Mutating an antibody Fv against a cyanobacterial transcriptional regulator

Target, a transcriptional regulator from Cyanophyceae (possibly one domain of it): MNNSNAYIELLKSFPPRPITVESELIATQETSDSLLDKGELTPDECDYLNLLGMLVYEYEQTLEPIPDIYGVELLNALI

Starting Fv, numbered sequentially along each chain: VH: EVQLVESGGGLVQPGGSLRLSCAASGFTLSRYDMSWVRQAPGKGLEWVSVIYRTGSTRYADSVKGRFTISRHNSKNTLYLQMNSLRAEDTAVYYCARLGHERDVWGQGTTVTVSS VL: DIVMTQSPSFLSASVGDRVTITCRASQGIFSPFLAWYQQKPGKAPKLLIYAASSLQSGVPSRFSGSGSGTEFTLTISSLQPEDFATYYCQQDQVFYRVTFGQGTKLEIK

All structures and outcomes here come from computation, not from measurement.

Q: In trial 1, would VH G26R + VL Y96V be expected to raise or lower binding relative to the starting design?

A: Neither; predicted binding is about the same. The start has no reliable docked pose. In the variant, VH R26 in CDR-H1 only grazes target D68, Y70 and E73, and VL V96 in CDR-L3 brushes target L36. The start remains the running best.

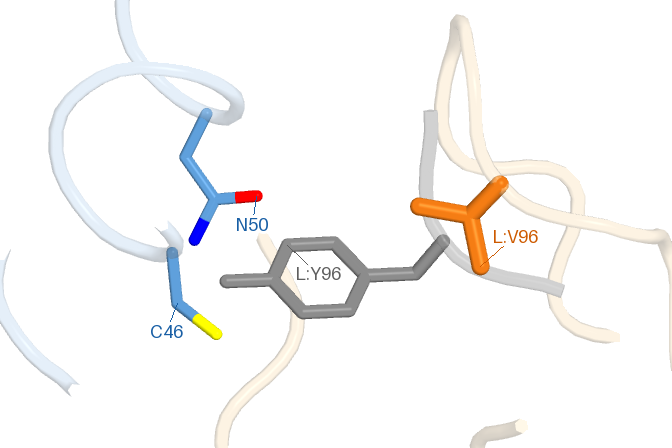
VL Y96V near target C46 and N50, with the old side chain gray, the new one orange and target residues blue. The close-ups each come from a single predicted structure, whose polar contacts are dashed; the text follows the consensus of the predictions, so the two can differ.

Q: In trial 2, is VH G26D + VH R53F predicted to retain, exceed or fall short of the running best's binding?

A: It is predicted to fall short. The pair adds an acid to CDR-H1 and removes a positive charge from CDR-H2, which may suit this acidic target poorly. Neither design docks convincingly, so contacts cannot confirm that.

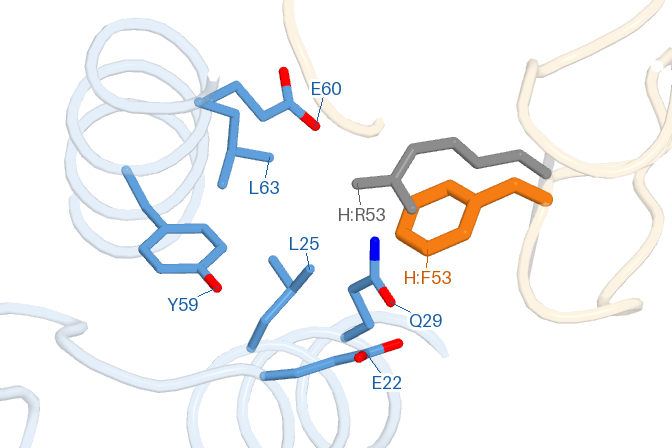
VH R53F with target E22, L25, Q29, Y59, E60 and L63.

Q: In trial 3, is VH R53Y expected to make the binder stickier?

A: No, it is predicted to be less sticky. The pose is still unresolved, but this lone mutation suggests that arginine offers something tyrosine lacks, perhaps its charge.

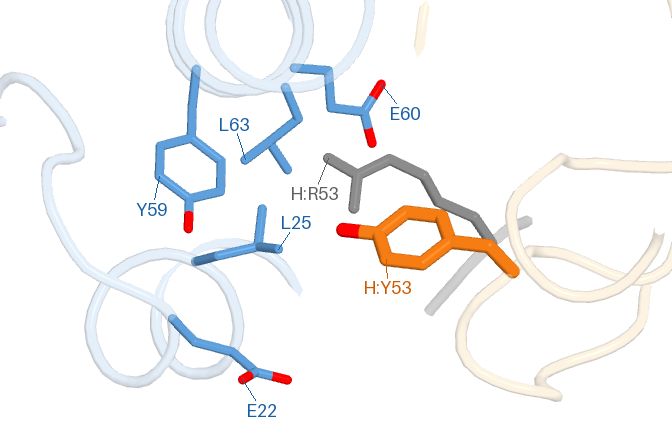
VH R53Y with target E22, L25, Y59, E60 and L63.

Q: In trial 4, would VH E101D + VL Y96R be expected to hurt the binder's grip?

A: No, the predicted grip improves, and a credible pose appears. VL R96 forms a salt bridge with target E60, while VH D101 in CDR-H3 makes no lasting contact. The bridge is a plausible cause, though neither mutation is tested alone. Both enter the running best.

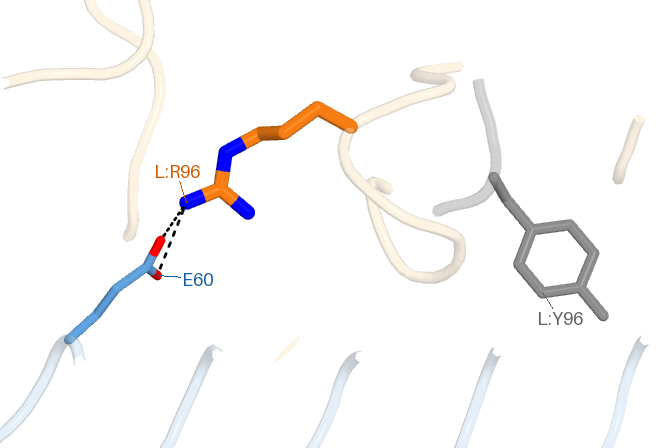
VL Y96R with target E60, the old binder laid onto the new pose.

Q: In trial 5, is VL F95R predicted to gain or lose affinity?

A: It is predicted to lose affinity. VL F95 in CDR-L3 lies against target Q29, S32, L49, L52, G53 and V56, a partly greasy helical surface. With arginine, the pose becomes uncertain again. Even on an acidic target, this patch seems to prefer a ring to a charge.

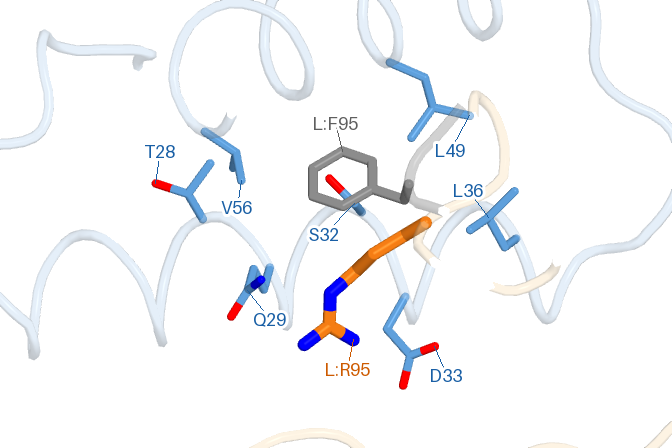
VL F95R with target T28, Q29, S32, D33, L36, L49 and V56.

Q: In trial 6, would VH G99K be expected to raise or lower binding?

A: Raise it, and the predicted gain is large. VH G99 in CDR-H3 has no stable contact, whereas lysine forms a salt bridge with target E60. The pose shifts: VL R96 gives up E60 and VL Q93 loses its packing on target N50, but VH T54 hydrogen-bonds to target Q29 and VL V94 settles on target G53 and V56. The benefit probably combines the new bridge with this reseating. VH G99K joins the running best.

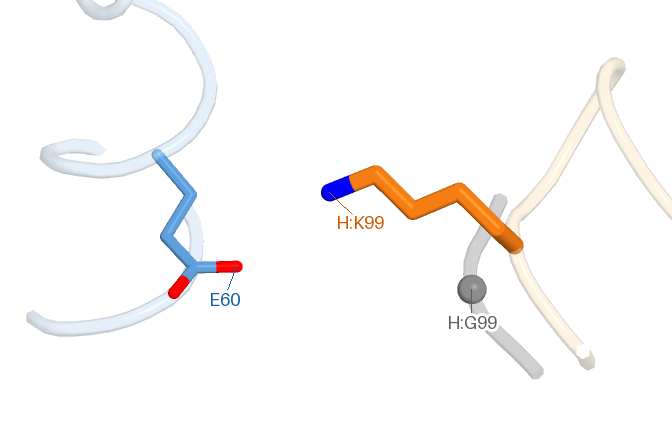
VH G99K with target E60.

Q: In trial 7, is VH R53Y + VH S56R predicted to retain, exceed or fall short of the running best's binding?

A: It falls short in the prediction. VH R53 forms salt bridges with target E22 and E60, while tyrosine only skims Q29 and E60. Also in CDR-H2, VH S56 packs on target Q29 and hydrogen-bonds to D33; arginine instead bridges to D33 and D37. Those new bridges apparently cannot offset the lost ones and the loosening of VH Y52 and T54 from target Q29 and L25.

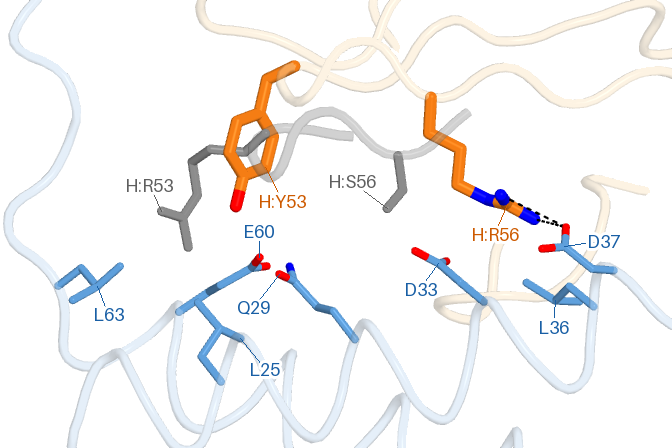
VH R53Y + VH S56R with target L25, Q29, D33, L36, D37, E60 and L63.

Q: In trial 8, is VH R53Y + VH H100I expected to make the binder stickier?

A: No, it is predicted to be far less sticky. VH Y53 packs on target L25 and E60 and hydrogen-bonds to E60, but the arginine's salt bridges are gone. In CDR-H3, isoleucine rests on target Y57 just as histidine does. The lost charge probably matters, though the contacts do not explain so large a drop.

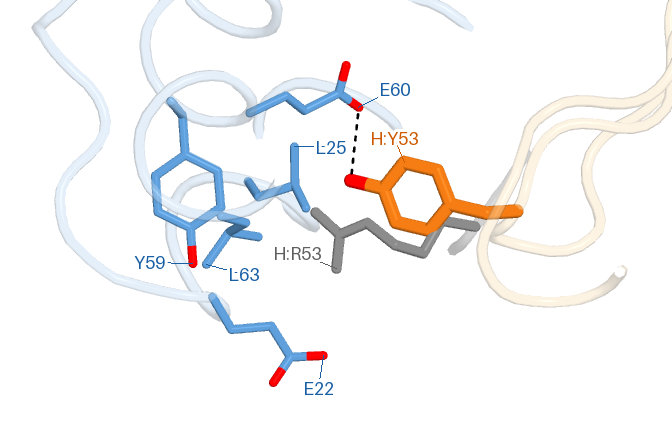
VH R53Y with target E22, L25, Y59, E60 and L63.

Q: In trial 9, would VH S56F + VL F95A be expected to hurt the binder's grip?

A: Yes, predicted binding weakens. VL F95 spans target T28, Q29, S32, L52, G53 and V56, whereas alanine reaches only L49. VH F56 packs on target I26, Q29 and E30 but lacks serine's hydrogen bond to D33. VH K64 gains a bridge to target D37 as VH K99 loses its bridge to E60. Any of these losses could contribute.

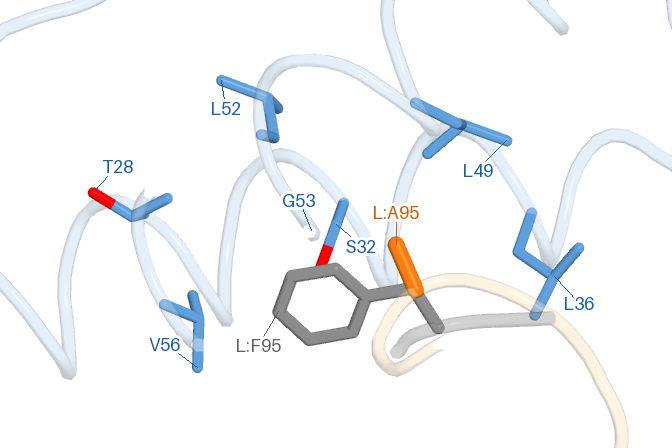
VL F95A with target T28, S32, L36, L49, L52, G53 and V56.

Q: In trial 10, is VL P32A predicted to gain or lose affinity?

A: Neither; predicted affinity holds. Alanine gives up the CDR-L1 proline's packing on target Y57, and VH D33 comes near the like-charged target E60. The proline's contact therefore looks dispensable, but the running best is unchanged.

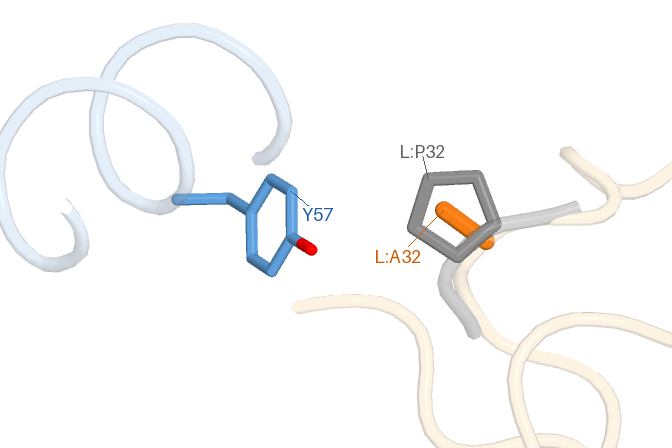
VL P32A with target Y57.

Q: In trial 11, would VH Y52Q + VH R53Y be expected to raise or lower binding?

A: Lower it, by prediction. In CDR-H2, glutamine replaces tyrosine's packing on target Q29 with a hydrogen bond, and VH S56 also bonds to Q29. VH Y53 again trades salt bridges for packing on target L25 and E60 and a hydrogen bond to E60. Neutral hydrogen bonds seem a poor substitute for the lost charge pairing and ring packing.

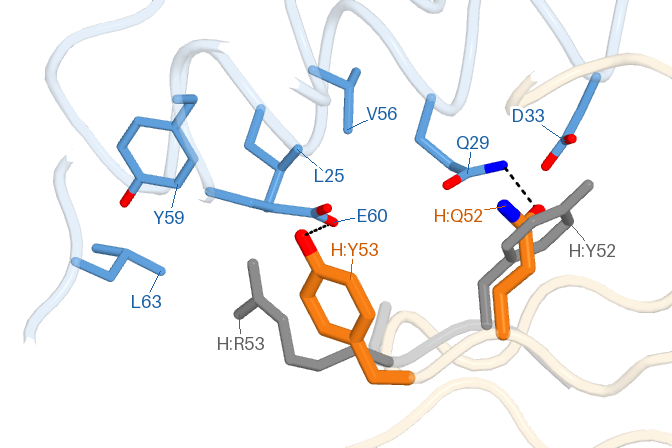
VH Y52Q + VH R53Y with target L25, Q29, D33, V56, Y59, E60 and L63.

Q: In trial 12, is VL F95T + VL R96F predicted to retain, exceed or fall short of the running best's binding?

A: It is expected to fall short. VL T95 touches target S32, L49, L52 and G53 and hydrogen-bonds to the L49 backbone, but misses the ring's contacts with T28, Q29 and V56. VL R96 packs on target C46 and hydrogen-bonds to N50; phenylalanine packs on C46, L49 and N50 without that bond. CDR-H2 contacts also rearrange. Moving the ring along by one position does not appear to replace it.

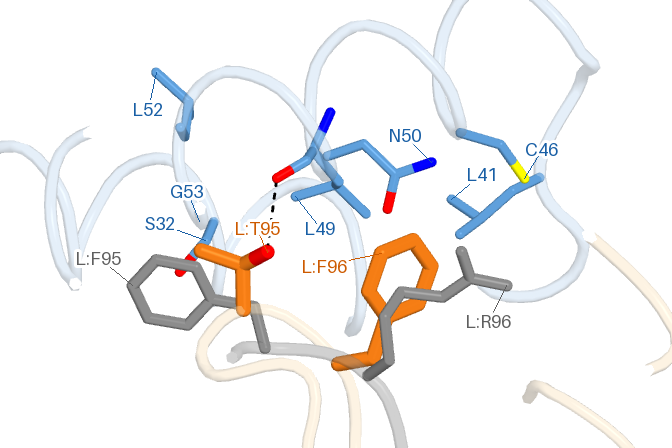
VL F95T + VL R96F with target S32, L41, C46, L49, N50, L52 and G53.

Q: In trial 13, is VH K99L + VL F95I expected to make the binder stickier?

A: No, the model makes it much less sticky. VH L99 touches target E60 but cannot form a salt bridge, and VL I95 keeps only target G53 from the ring's broad footprint. The pose shifts, and VH T54 loses its packing on target L25 and its bond to Q29. Two apparent anchors go together, so their shares cannot be separated.

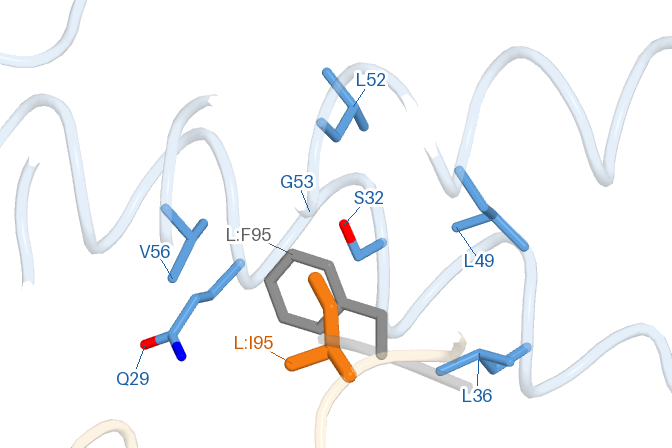
VL F95I with target Q29, S32, L36, L49, L52, G53 and V56.

Q: In trial 14, would VL F30L + VL V94E be expected to hurt the binder's grip?

A: No, predicted binding holds steady. In CDR-L1, leucine keeps phenylalanine's contact with target M54 but not N50. In CDR-L3, glutamate packs on target G53 and V56 like valine, though close to the like-charged E60. The VH R53 bridge to E60 and the VL R96 bond to N50 disappear, perhaps offset by a new bridge from VH R102 to target E64. Neither mutation is kept.

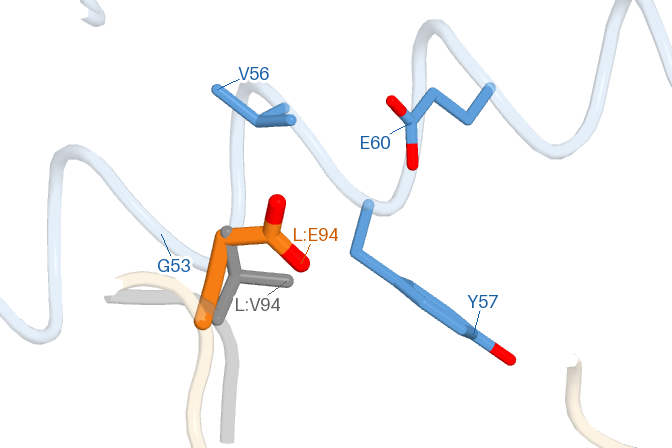
VL V94E with target G53, V56, Y57 and E60.

Q: In trial 15, is VH H100G + VL I29V predicted to gain or lose affinity?

A: It is predicted to gain affinity. Glycine gives up histidine's packing on target Y57, and VL position 29 in CDR-L1 makes no persistent contact before or after. The contacts do not explain the gain; smaller residues may let the loops settle more easily. Both mutations join the running best.

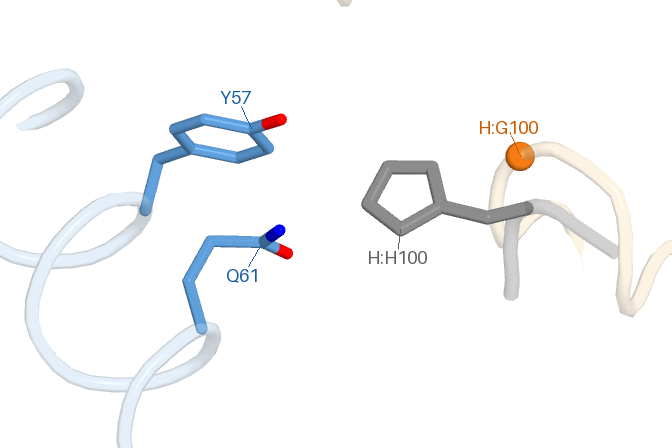
VH H100G with target Y57 and Q61.

Q: In trial 16, would VL Q93F be expected to raise or lower binding?

A: Lower it, and the predicted loss is large. VL Q93 in CDR-L3 only brushes target N50, and phenylalanine finds no steady partner. The pose shifts: VH Y32 and R102 engage target I66, and R102 also D68, while VH Y52 and T54 lose packing on target Q29 and L25. The bulky ring may disturb how the loop seats.

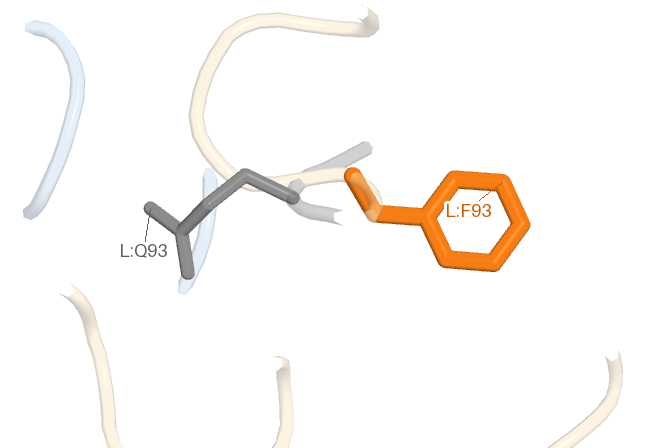
VL Q93F, the old binder laid onto the new pose, with no target residue close enough to draw.

Q: In trial 17, is VH R102K + VL Q93F predicted to retain, exceed or fall short of the running best's binding?

A: It is predicted to fall far short. VH R102 in CDR-H3 packs on target P65, which lysine merely grazes. VL F93, like glutamine, hardly reaches target N50. The pose shifts again, and VH Y52 and T54 lose contacts with target Q29 and L25. Since VL Q93F alone causes a large predicted drop, it may well account for this one.

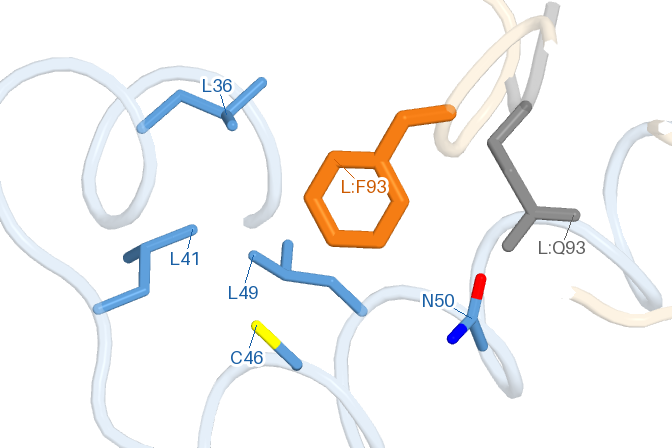
VL Q93F with target L36, L41, C46, L49 and N50, the old binder laid onto the new pose.

The overall best design comes from trial 15 and carries VH G99K + H100G + E101D and VL I29V + Y96R: VH: EVQLVESGGGLVQPGGSLRLSCAASGFTLSRYDMSWVRQAPGKGLEWVSVIYRTGSTRYADSVKGRFTISRHNSKNTLYLQMNSLRAEDTAVYYCARLKGDRDVWGQGTTVTVSS VL: DIVMTQSPSFLSASVGDRVTITCRASQGVFSPFLAWYQQKPGKAPKLLIYAASSLQSGVPSRFSGSGSGTEFTLTISSLQPEDFATYYCQQDQVFRRVTFGQGTKLEIK

It is predicted to bind far better than the start, with moderate confidence in the modelled interface.

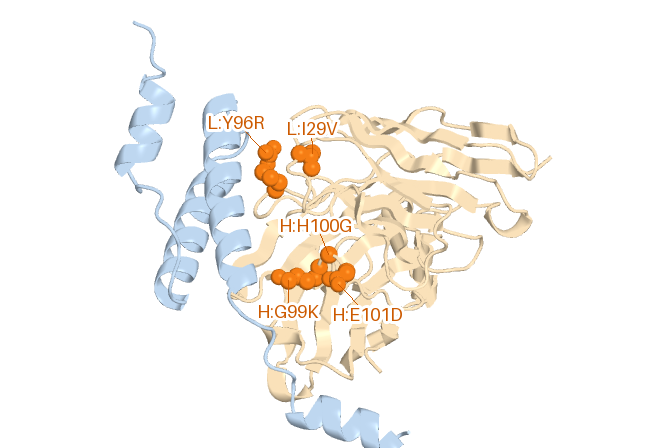
The final complex, target pale blue and binder pale orange, with side chains that differ from the start as orange spheres.

The predictions favor positive charges placed against the target's acids: VH K99 at E60, VH R53 at E22 and E60, and VH R58 at D33 and D37. They favor a broad aromatic ring at VL 95, covering the helical patch around target L52, G53 and V56. Nearby, VH Y52, T54 and S56 surround target Q29 with packing and hydrogen bonding, and VL R96 offers a hydrogen bond to target N50. VL F30 on target M54, VL P32 on target Y57 and VL V94 look more tolerant, and glycine is acceptable at VH 100.

The predictions disfavor tyrosine at VH 53 and phenylalanine at VL 93. Every variant that removes the lysine at VH 99 or the ring at VL 95 also fares worse, although most carry a second mutation.